# Designing a nanobody against a Phycisphaerae DNA-binding protein

An arginine sits in a short loop of the target, a DNA-binding protein from Phycisphaerae, and the starting nanobody makes hydrogen bonds to it from both CDR1 and CDR3. Beside this loop runs a helix that mixes greasy and charged side chains.

Target sequence: MIEENKKPLYLGAMARCLRVPATWLRAEADAGRIPHLRAGSALLFDPEVVERIVLDRLRESSTRTKGGDE

Starting nanobody: QVQLVESGGGPVEAGGSLRLSCAASGRTSDVLIMAWFRQAPGKEREFLSVLSLRGGLSSIADSVKGRFTMSRDPAKITVYLQMNGLKPEDTAVYYCAAARTIYFLGGSFQDAISDWGQGTQVTVSS

This is the structural model for those sequences.
Amino acid sequence: MIEENKKPLYLGAMARCLRVPATWLRAEADAGRIPHLRAGSALLFDPEVVERIVLDRLRESSTRTKGGDE
Amino acid sequence: QVQLVESGGGPVEAGGSLRLSCAASGRTSDVLIMAWFRQAPGKEREFLSVLSLRGGLSSIADSVKGRFTMSRDPAKITVYLQMNGLKPEDTAVYYCAAARTIYFLGGSFQDAISDWGQGTQVTVSS
């Protein structure tokens, strides 16, 4: 099987894929909550890694909200 | 506005399997996330799974991990919930849900859902 590297996305493209403000994504990256690479002055994101983190946050948020009265 | 139509529910014996479908129609171009929830009688609505329509990745609640799998049809806005090893405690109305963003500020994902289906009944007999 031939393994292909996934193309990284710059901040703007990554934010568009997630439908979030780019300023929010930069803040998450600066805070270390979303992994990224620096290429010169730019931030690069692996879309699969970022989507995994976001989906897991949604799961945690959904199971953290009360499913009952506890 | 998006219409969500669930199907595939019904009676099933314990240990059996069902595959639920949810077809989205209407203004589907803005839908980013689809999810499955369920609600058993007398209980609060419970999150089961979420899937990103862009990448096809999913995240599954621990309570059903290993038994339930969420997937999508890449050719259309349709998601599935494959349910194996069904137990009587899985008896519930199963709801499909859609959201137009993953961006929420400290709130619950359930509160960010923009569209809900009407639900499909799953009844697991012992």

Numbering is sequential along each chain and follows no antibody scheme. Every structure and binding effect described here is computed, and none is measured.

The arginine is target R19. At the start, the binder's CDR1 lies against target L18 and R19, while CDR2 follows the helix from E51 to R59. CDR3 spans both regions, from V20, P21 and W24 to V54, L58 and S61. Substitutions are always in the binder, and each trial is made on the running best and compared with it.

1. I102M/Y103M is predicted to leave affinity about the same. In CDR3, M102 gives up isoleucine's contacts with target V20 and L58, reaches E51 and forms a backbone-to-backbone hydrogen bond with L18. M103 covers target V20, P21 and W24 as the tyrosine does, while binder G107 loses its backbone bond to target S61. Gains and losses may cancel, and the starting design remains the running best.

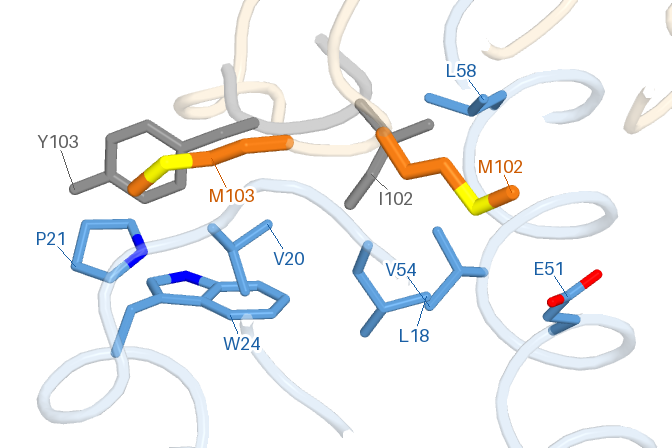
I102M/Y103M near target L18, V20, P21, W24 and V54, with old side chains in gray, new ones in orange and target residues in blue. Here and below, any dashes link polar atoms that lie close in one sampled model; some don't hold up in repeat predictions, and the text doesn't count them.

2. T101S/I102M is expected to enhance affinity and becomes the running best. S101 keeps threonine's hydrogen bond to the backbone of target R19. M102 again bonds to the target's L18 backbone and lies against L18, E51 and V54, and binder G107 again loses its bond. The contact changes resemble those of trial 1, so they do not show whether the advantage comes from the smaller serine or from keeping Y103.

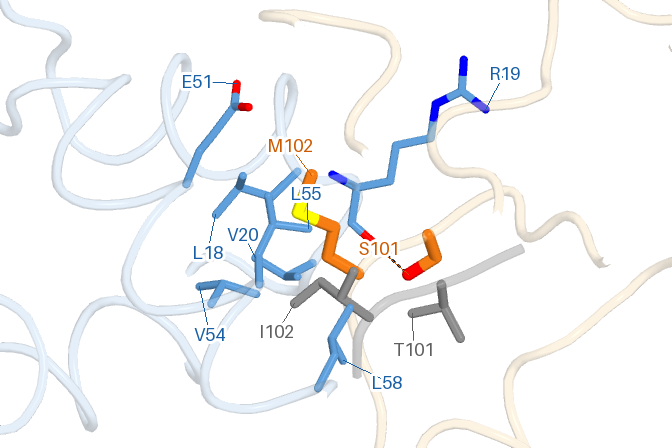
I102M and T101S with target L18, R19, V20, E51 and V54.

3. With R54Y/G55P, predicted affinity is lower. Binder R54, in CDR2, rests against target C17 and forms a salt bridge with E51, whereas the tyrosine touches only target M1. P55, like the glycine, hardly meets E51, and binder S52 and M102 lose their contacts with it. Losing the charge pair is a likely cost, though proline may also constrain the loop.

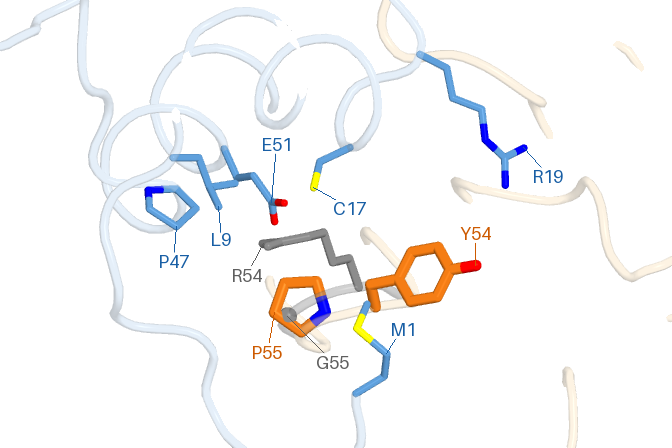
R54Y/G55P with target M1, C17 and E51.

4. S59R/S101L is predicted to be very harmful, and the variant cannot be placed on the target with confidence. In the running best, binder S59 lies against target L55 and hydrogen-bonds to D56 and R59, while S101 bonds to the target's R19 backbone. Both serines give way to larger residues, so crowding is plausible, as is repulsion between the new arginine and target R59.

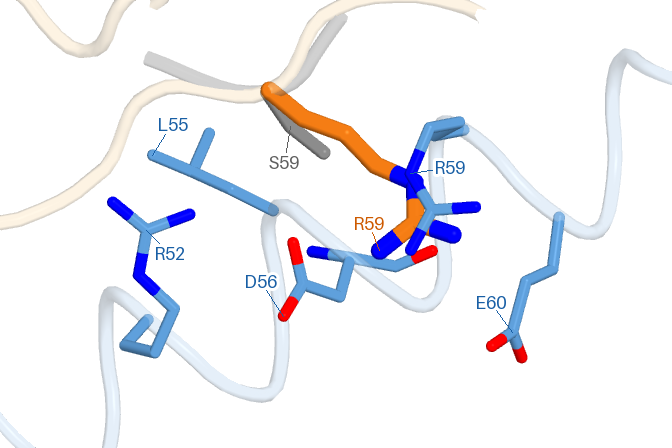
S59R, with the variant laid onto the earlier design's pose, near target L55, D56 and R59.

5. S52G/S108T is expected to reduce affinity sharply, leaving no reliable model of the complex. Glycine removes the side chain with which binder S52 bonds to target E51 and touches L55, and it may loosen CDR2. Binder S108 only grazes target S61. That makes position 52 the likelier cause, but the pair does not separate the effects.

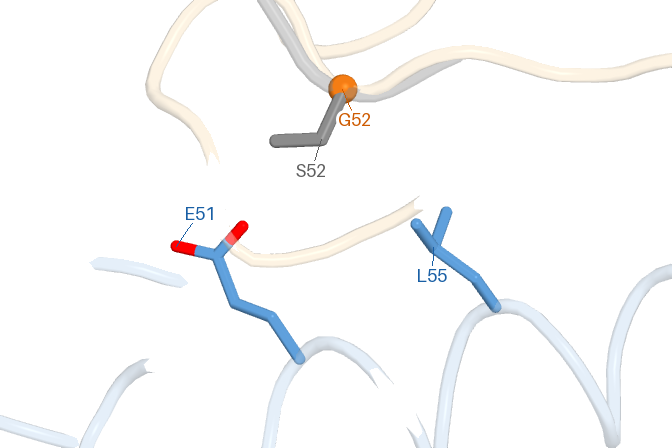
S52G, with the variant laid onto the earlier design's pose, beside target E51 and L55.

6. Predicted affinity is lower for S52V/R100I. V52 keeps the contact with target L55 but has no hydroxyl to offer E51, and binder M102 also loses touch with that glutamate. I100 preserves the backbone bond to target R19, and binder F104 picks up target R57. The lost hydrogen bond looks like the more probable cost.

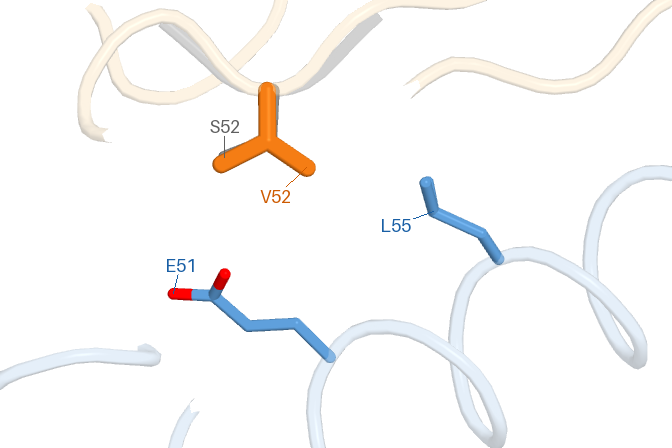
S52V between target E51 and L55.

7. M102V/Y103N is predicted to be harmful. The shorter V102 retains only target V54, losing E51 and L18 along with the backbone bond. N103 finds no lasting partner where tyrosine covers target V20, P21 and W24, and binder S101 loses its bond to target R19. Binder F104 and L105 gain contacts with target V54 and W24 respectively, apparently too little to compensate.

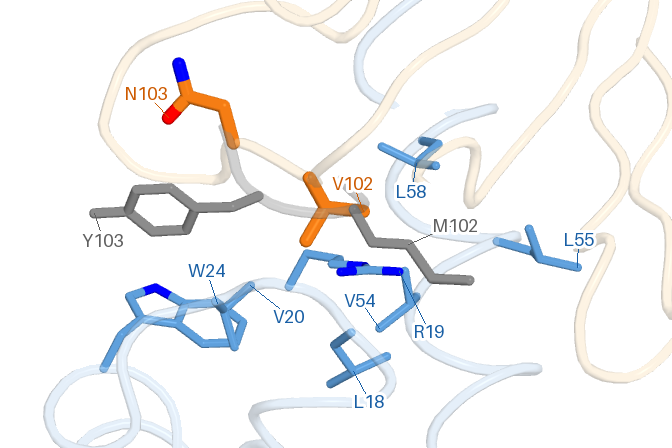
M102V/Y103N near target L18, V20, W24 and V54.

8. Predicted affinity is higher with G55S/R100D, which is carried forward. S55 hydrogen-bonds to target E51, which the glycine scarcely reaches. D100 keeps the backbone bond to target R19, and binder S29 gains one. Replacing a positive charge with a negative one near R19 may help too, although no salt bridge appears. Either substitution could account for the gain.

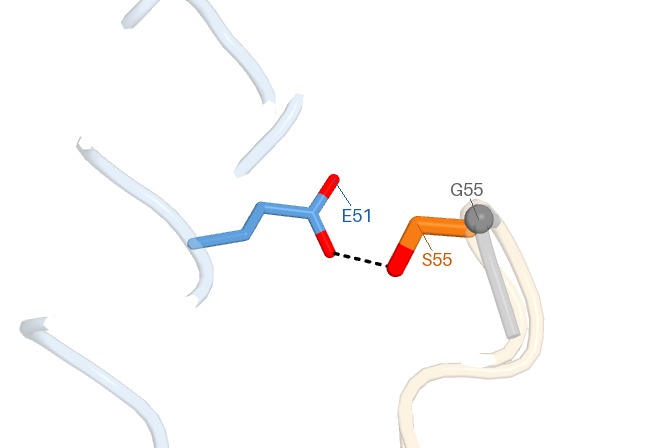
G55S beside target E51.

9. L32N/S58N is predicted to be harmless, without displacing the running best. In CDR1, N32 trades leucine's nonpolar contact with target L18 for a hydrogen bond to its backbone, and stays against R19. In CDR2, N58 loses the backbone bond to target R52, and binder L57 loses contact with the same arginine. The changes in the two loops may offset each other.

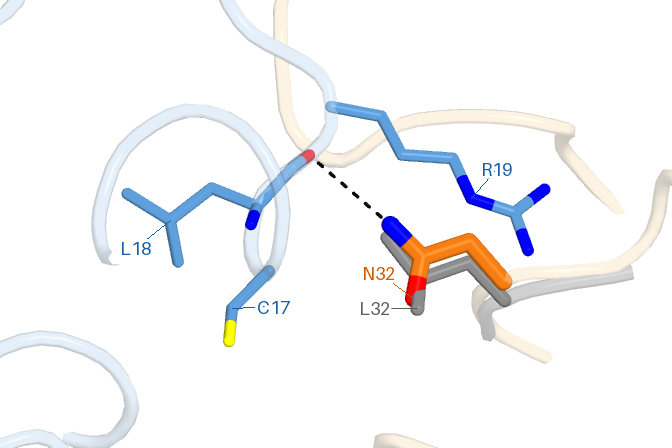
L32N with target C17, L18 and R19.

10. D30W/S58Y makes little difference to predicted affinity and is not kept. Binder positions 30 and 58 bond through their backbones to target R19 and R52 respectively, and both bonds survive, which probably explains why such bulky rings are tolerated. Elsewhere, binder V50 gains target L58 while binder L57 loses target R52.

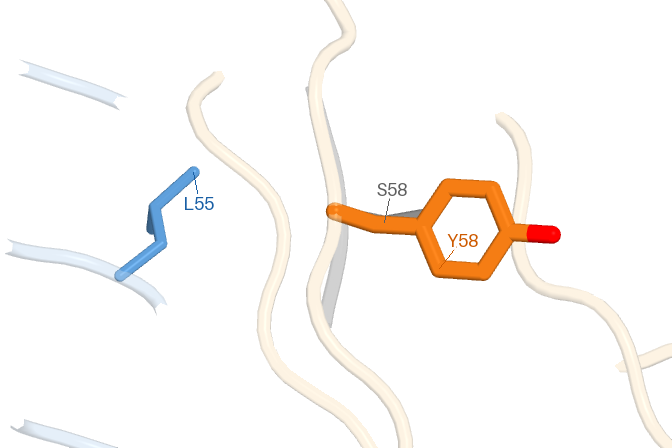
S58Y near target L55.

11. S29Y/L32E is expected to reduce affinity. Y29 keeps the backbone bond to target R19, but E32 only skims C17 and R19, where leucine sits against L18 and R19. Binder D30 gains a salt bridge with target R19, while D100 loses its bond there and L57 loses target R52. Unlike asparagine, glutamate supplies no hydrogen bond in exchange for the leucine contacts, which may explain the decline.

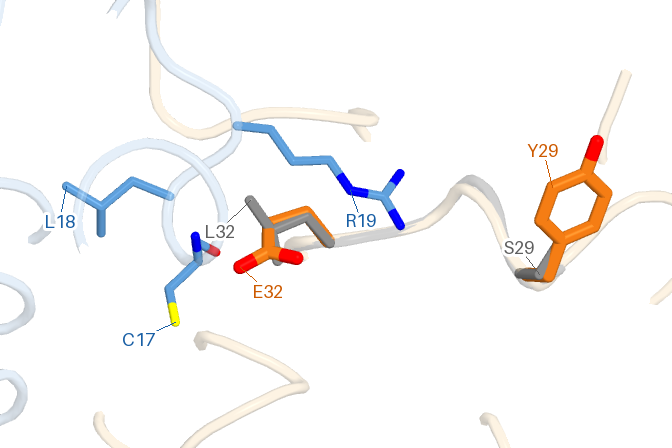
L32E and S29Y with target C17, L18 and R19.

12. For S52R/S55I, predicted affinity is lower. The binder's new R52 forms a salt bridge with target E51 and bonds to the C17 backbone, while I55 merely leans on E51. Both serine hydrogen bonds to that glutamate are gone, binder R54 loses target C17, and M102 shifts from target E51 to L55. The long arginine may disturb its neighbors more than its charge pair is worth.

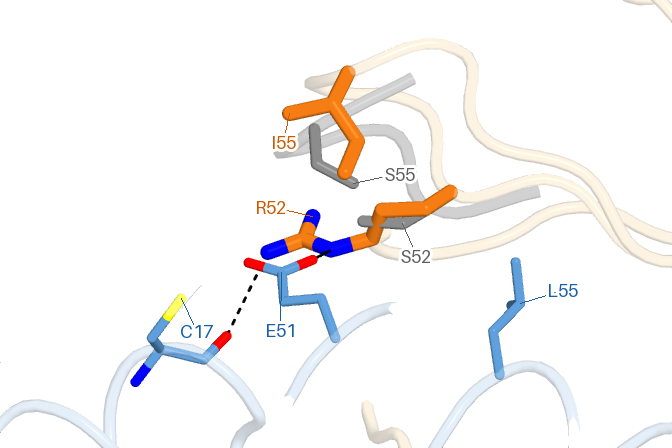
S52R/S55I with target C17, E51 and L55.

13. D30Y/L57D is predicted to be harmful. Y30 retains the backbone bond to target R19, though binder S29 loses its own. D57 replaces leucine's contacts with target E51 and R52 with a salt bridge to R52 and a contact with L55. Target E48 and E51 are nearby, so repulsion from these acids might outweigh the new bridge.

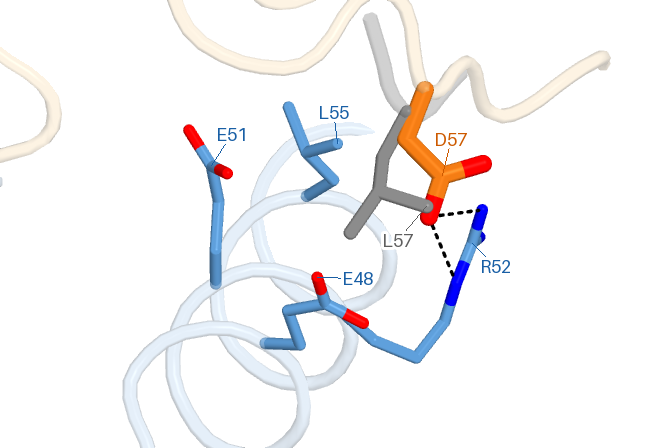
L57D among target E48, E51, R52 and L55.

14. M102N/Y103M is expected to reduce affinity. N102 keeps the backbone bond to target L18, adds another bond to that backbone and still touches V54, but lacks methionine's side-chain contacts with L18 and E51. M103 covers target V20 and P21 without reaching W24. Since Y103M is tolerated in trial 1, a polar residue in the greasy spot at 102 is the stronger suspect.

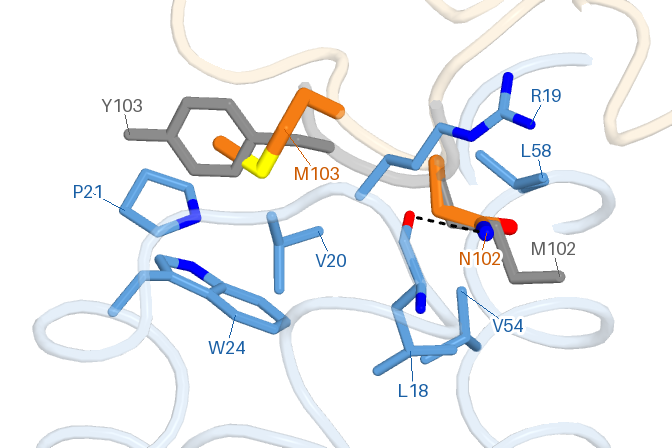
M102N/Y103M near target L18, V20, P21, W24 and V54.

15. Predicted affinity falls with S59I/D100N. I59 still lies against target L55 and R59, but cannot make serine's hydrogen bonds to D56 and R59. N100 keeps the backbone bond to target R19. Binder S58 loses its bond to target R52, binder S52 loses target L55, and framework K65 comes close to the like-charged target R59. These shifts suggest that the serine helps seat CDR2, though the lost charge at 100 may contribute.

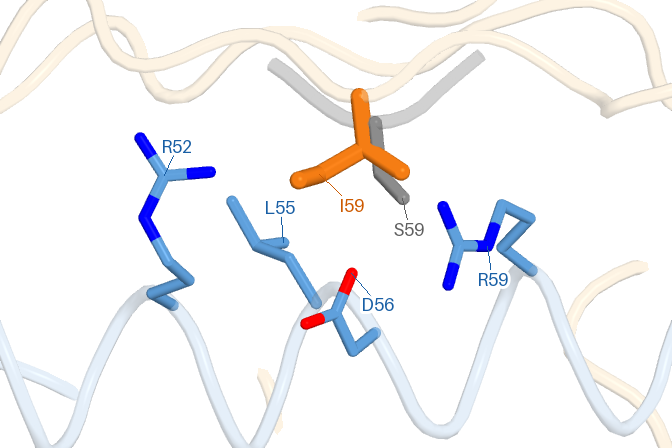
S59I with target L55, D56 and R59.

16. L57N/G107Y is predicted to be harmless, and the running best stands. N57 exchanges leucine's contacts with target E51 and R52 for a hydrogen bond to E51, against which binder R54 now also rests. Y107 brushes target S61 as lightly as the glycine does, so its ring appears to add little.

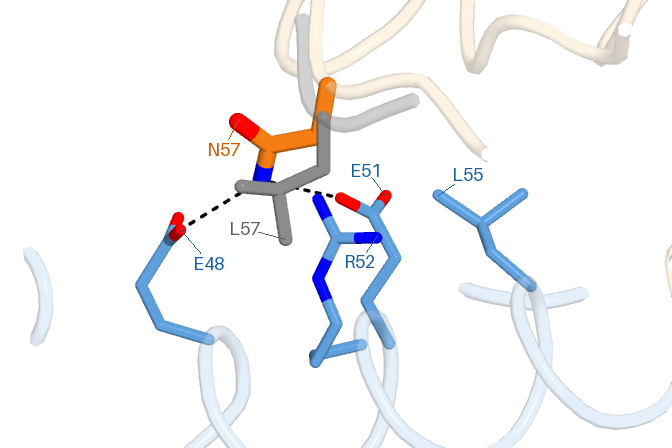
L57N among target E48, E51, R52 and L55.

17. L32N/F104L is predicted to be helpful and becomes the running best. N32 gives up target L18 and stays against R19, this time bonding to the backbone of C17. In CDR3, L104 keeps phenylalanine's contact with target L58 but drops S61. The smaller side chain may fit better, or asparagine may show a benefit that S58N masks in trial 9. Neither is tested alone.

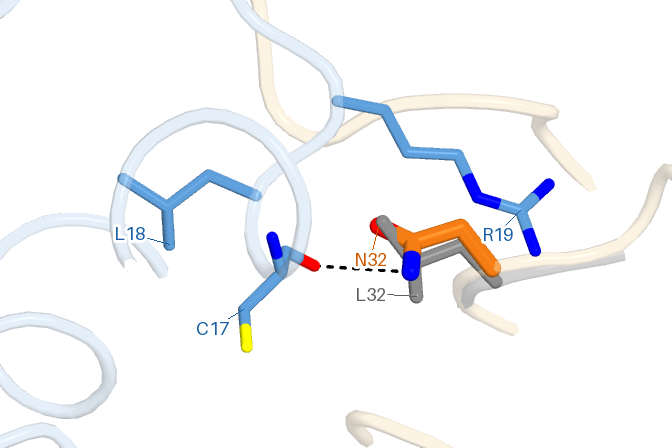
L32N beside target C17, L18 and R19.

18. With L57N/S108Y, predicted affinity is lower. Binder L57 now rests against target E48, and asparagine replaces that contact with hydrogen bonds to E48 and E51. Y108 reaches target R64 and K66, where the serine only grazes S61 and S62. The added contacts do not explain the decline. L57N is tolerated in trial 16, so the tyrosine or the changed background may be responsible.

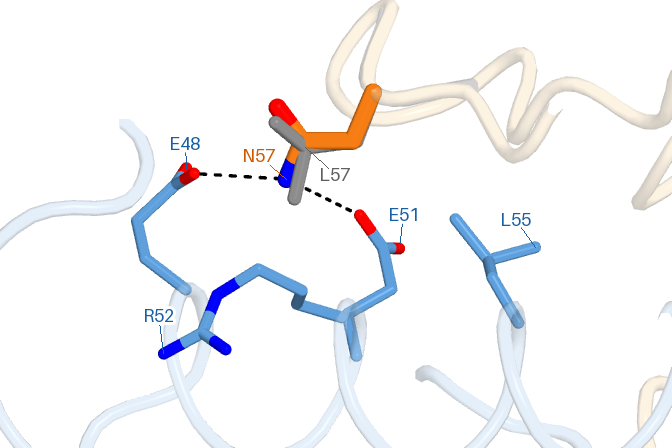
L57N with target E48, E51, R52 and L55.

19. Y103M/G107P leaves predicted affinity about level and is not adopted. M103 covers target V20, P21 and W24 as the tyrosine does, and P107 remains at the fringe of target S61. Binder S101 regains a bond to the target's R19 backbone and L104 touches target S61, without evident benefit. A long nonpolar side chain again seems an adequate substitute for the ring.

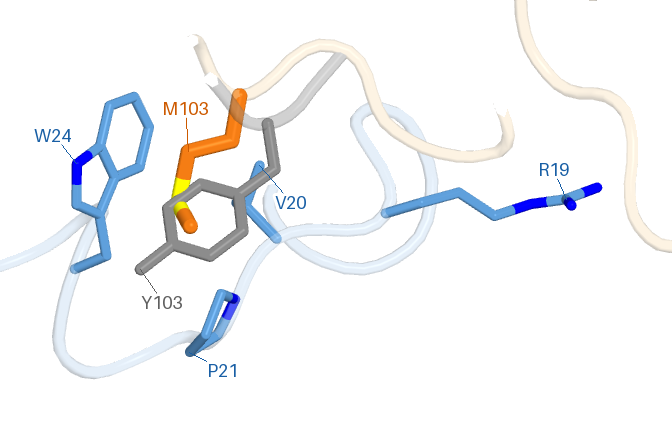
Y103M with target V20, P21 and W24.

The overall best is the design from trial 17, carrying L32N/G55S/R100D/T101S/I102M/F104L. Its predicted affinity is much higher than that of the start, and its interface is modelled with confidence.

Final nanobody: QVQLVESGGGPVEAGGSLRLSCAASGRTSDVNIMAWFRQAPGKEREFLSVLSLRSGLSSIADSVKGRFTMSRDPAKITVYLQMNGLKPEDTAVYYCAAADSMYLLGGSFQDAISDWGQGTQVTVSS

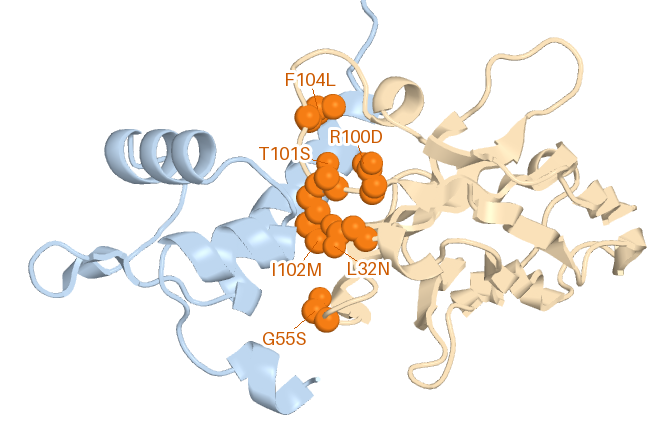
The whole final complex, with the target in pale blue, the binder in pale orange and side chains that differ from the start as orange spheres.

Along the target's helix, the predictions favor small hydrogen-bonding side chains in CDR2. Binder S52 and S55 meet target E51, with binder R54 supplying a salt bridge, and binder S59 bonds to target D56 and R59. Binder V50 and framework F47 add nonpolar cover over target L55 and R59 respectively.

In CDR3, the predictions favor methionine at 102 against target L18 and V54, tyrosine or methionine at 103 over V20, P21 and W24, and leucine at 104, which joins binder F109 on target L58. Around the target's R19 loop they favor backbone hydrogen bonds, with asparagine at binder position 32, serine at 101 and aspartate at 100 in the best combination. Binder positions 30, 58 and 107 can tolerate large side chains.

Since substitutions come in pairs, individual preferences are inferences. The predictions argue against replacing the binder's serines at 52, 55 and 59, removing its arginine at 54, putting short polar residues at 102 or 103, or adding acids at 32 or 57. They also give little reason to pursue a new salt bridge at the expense of existing contacts.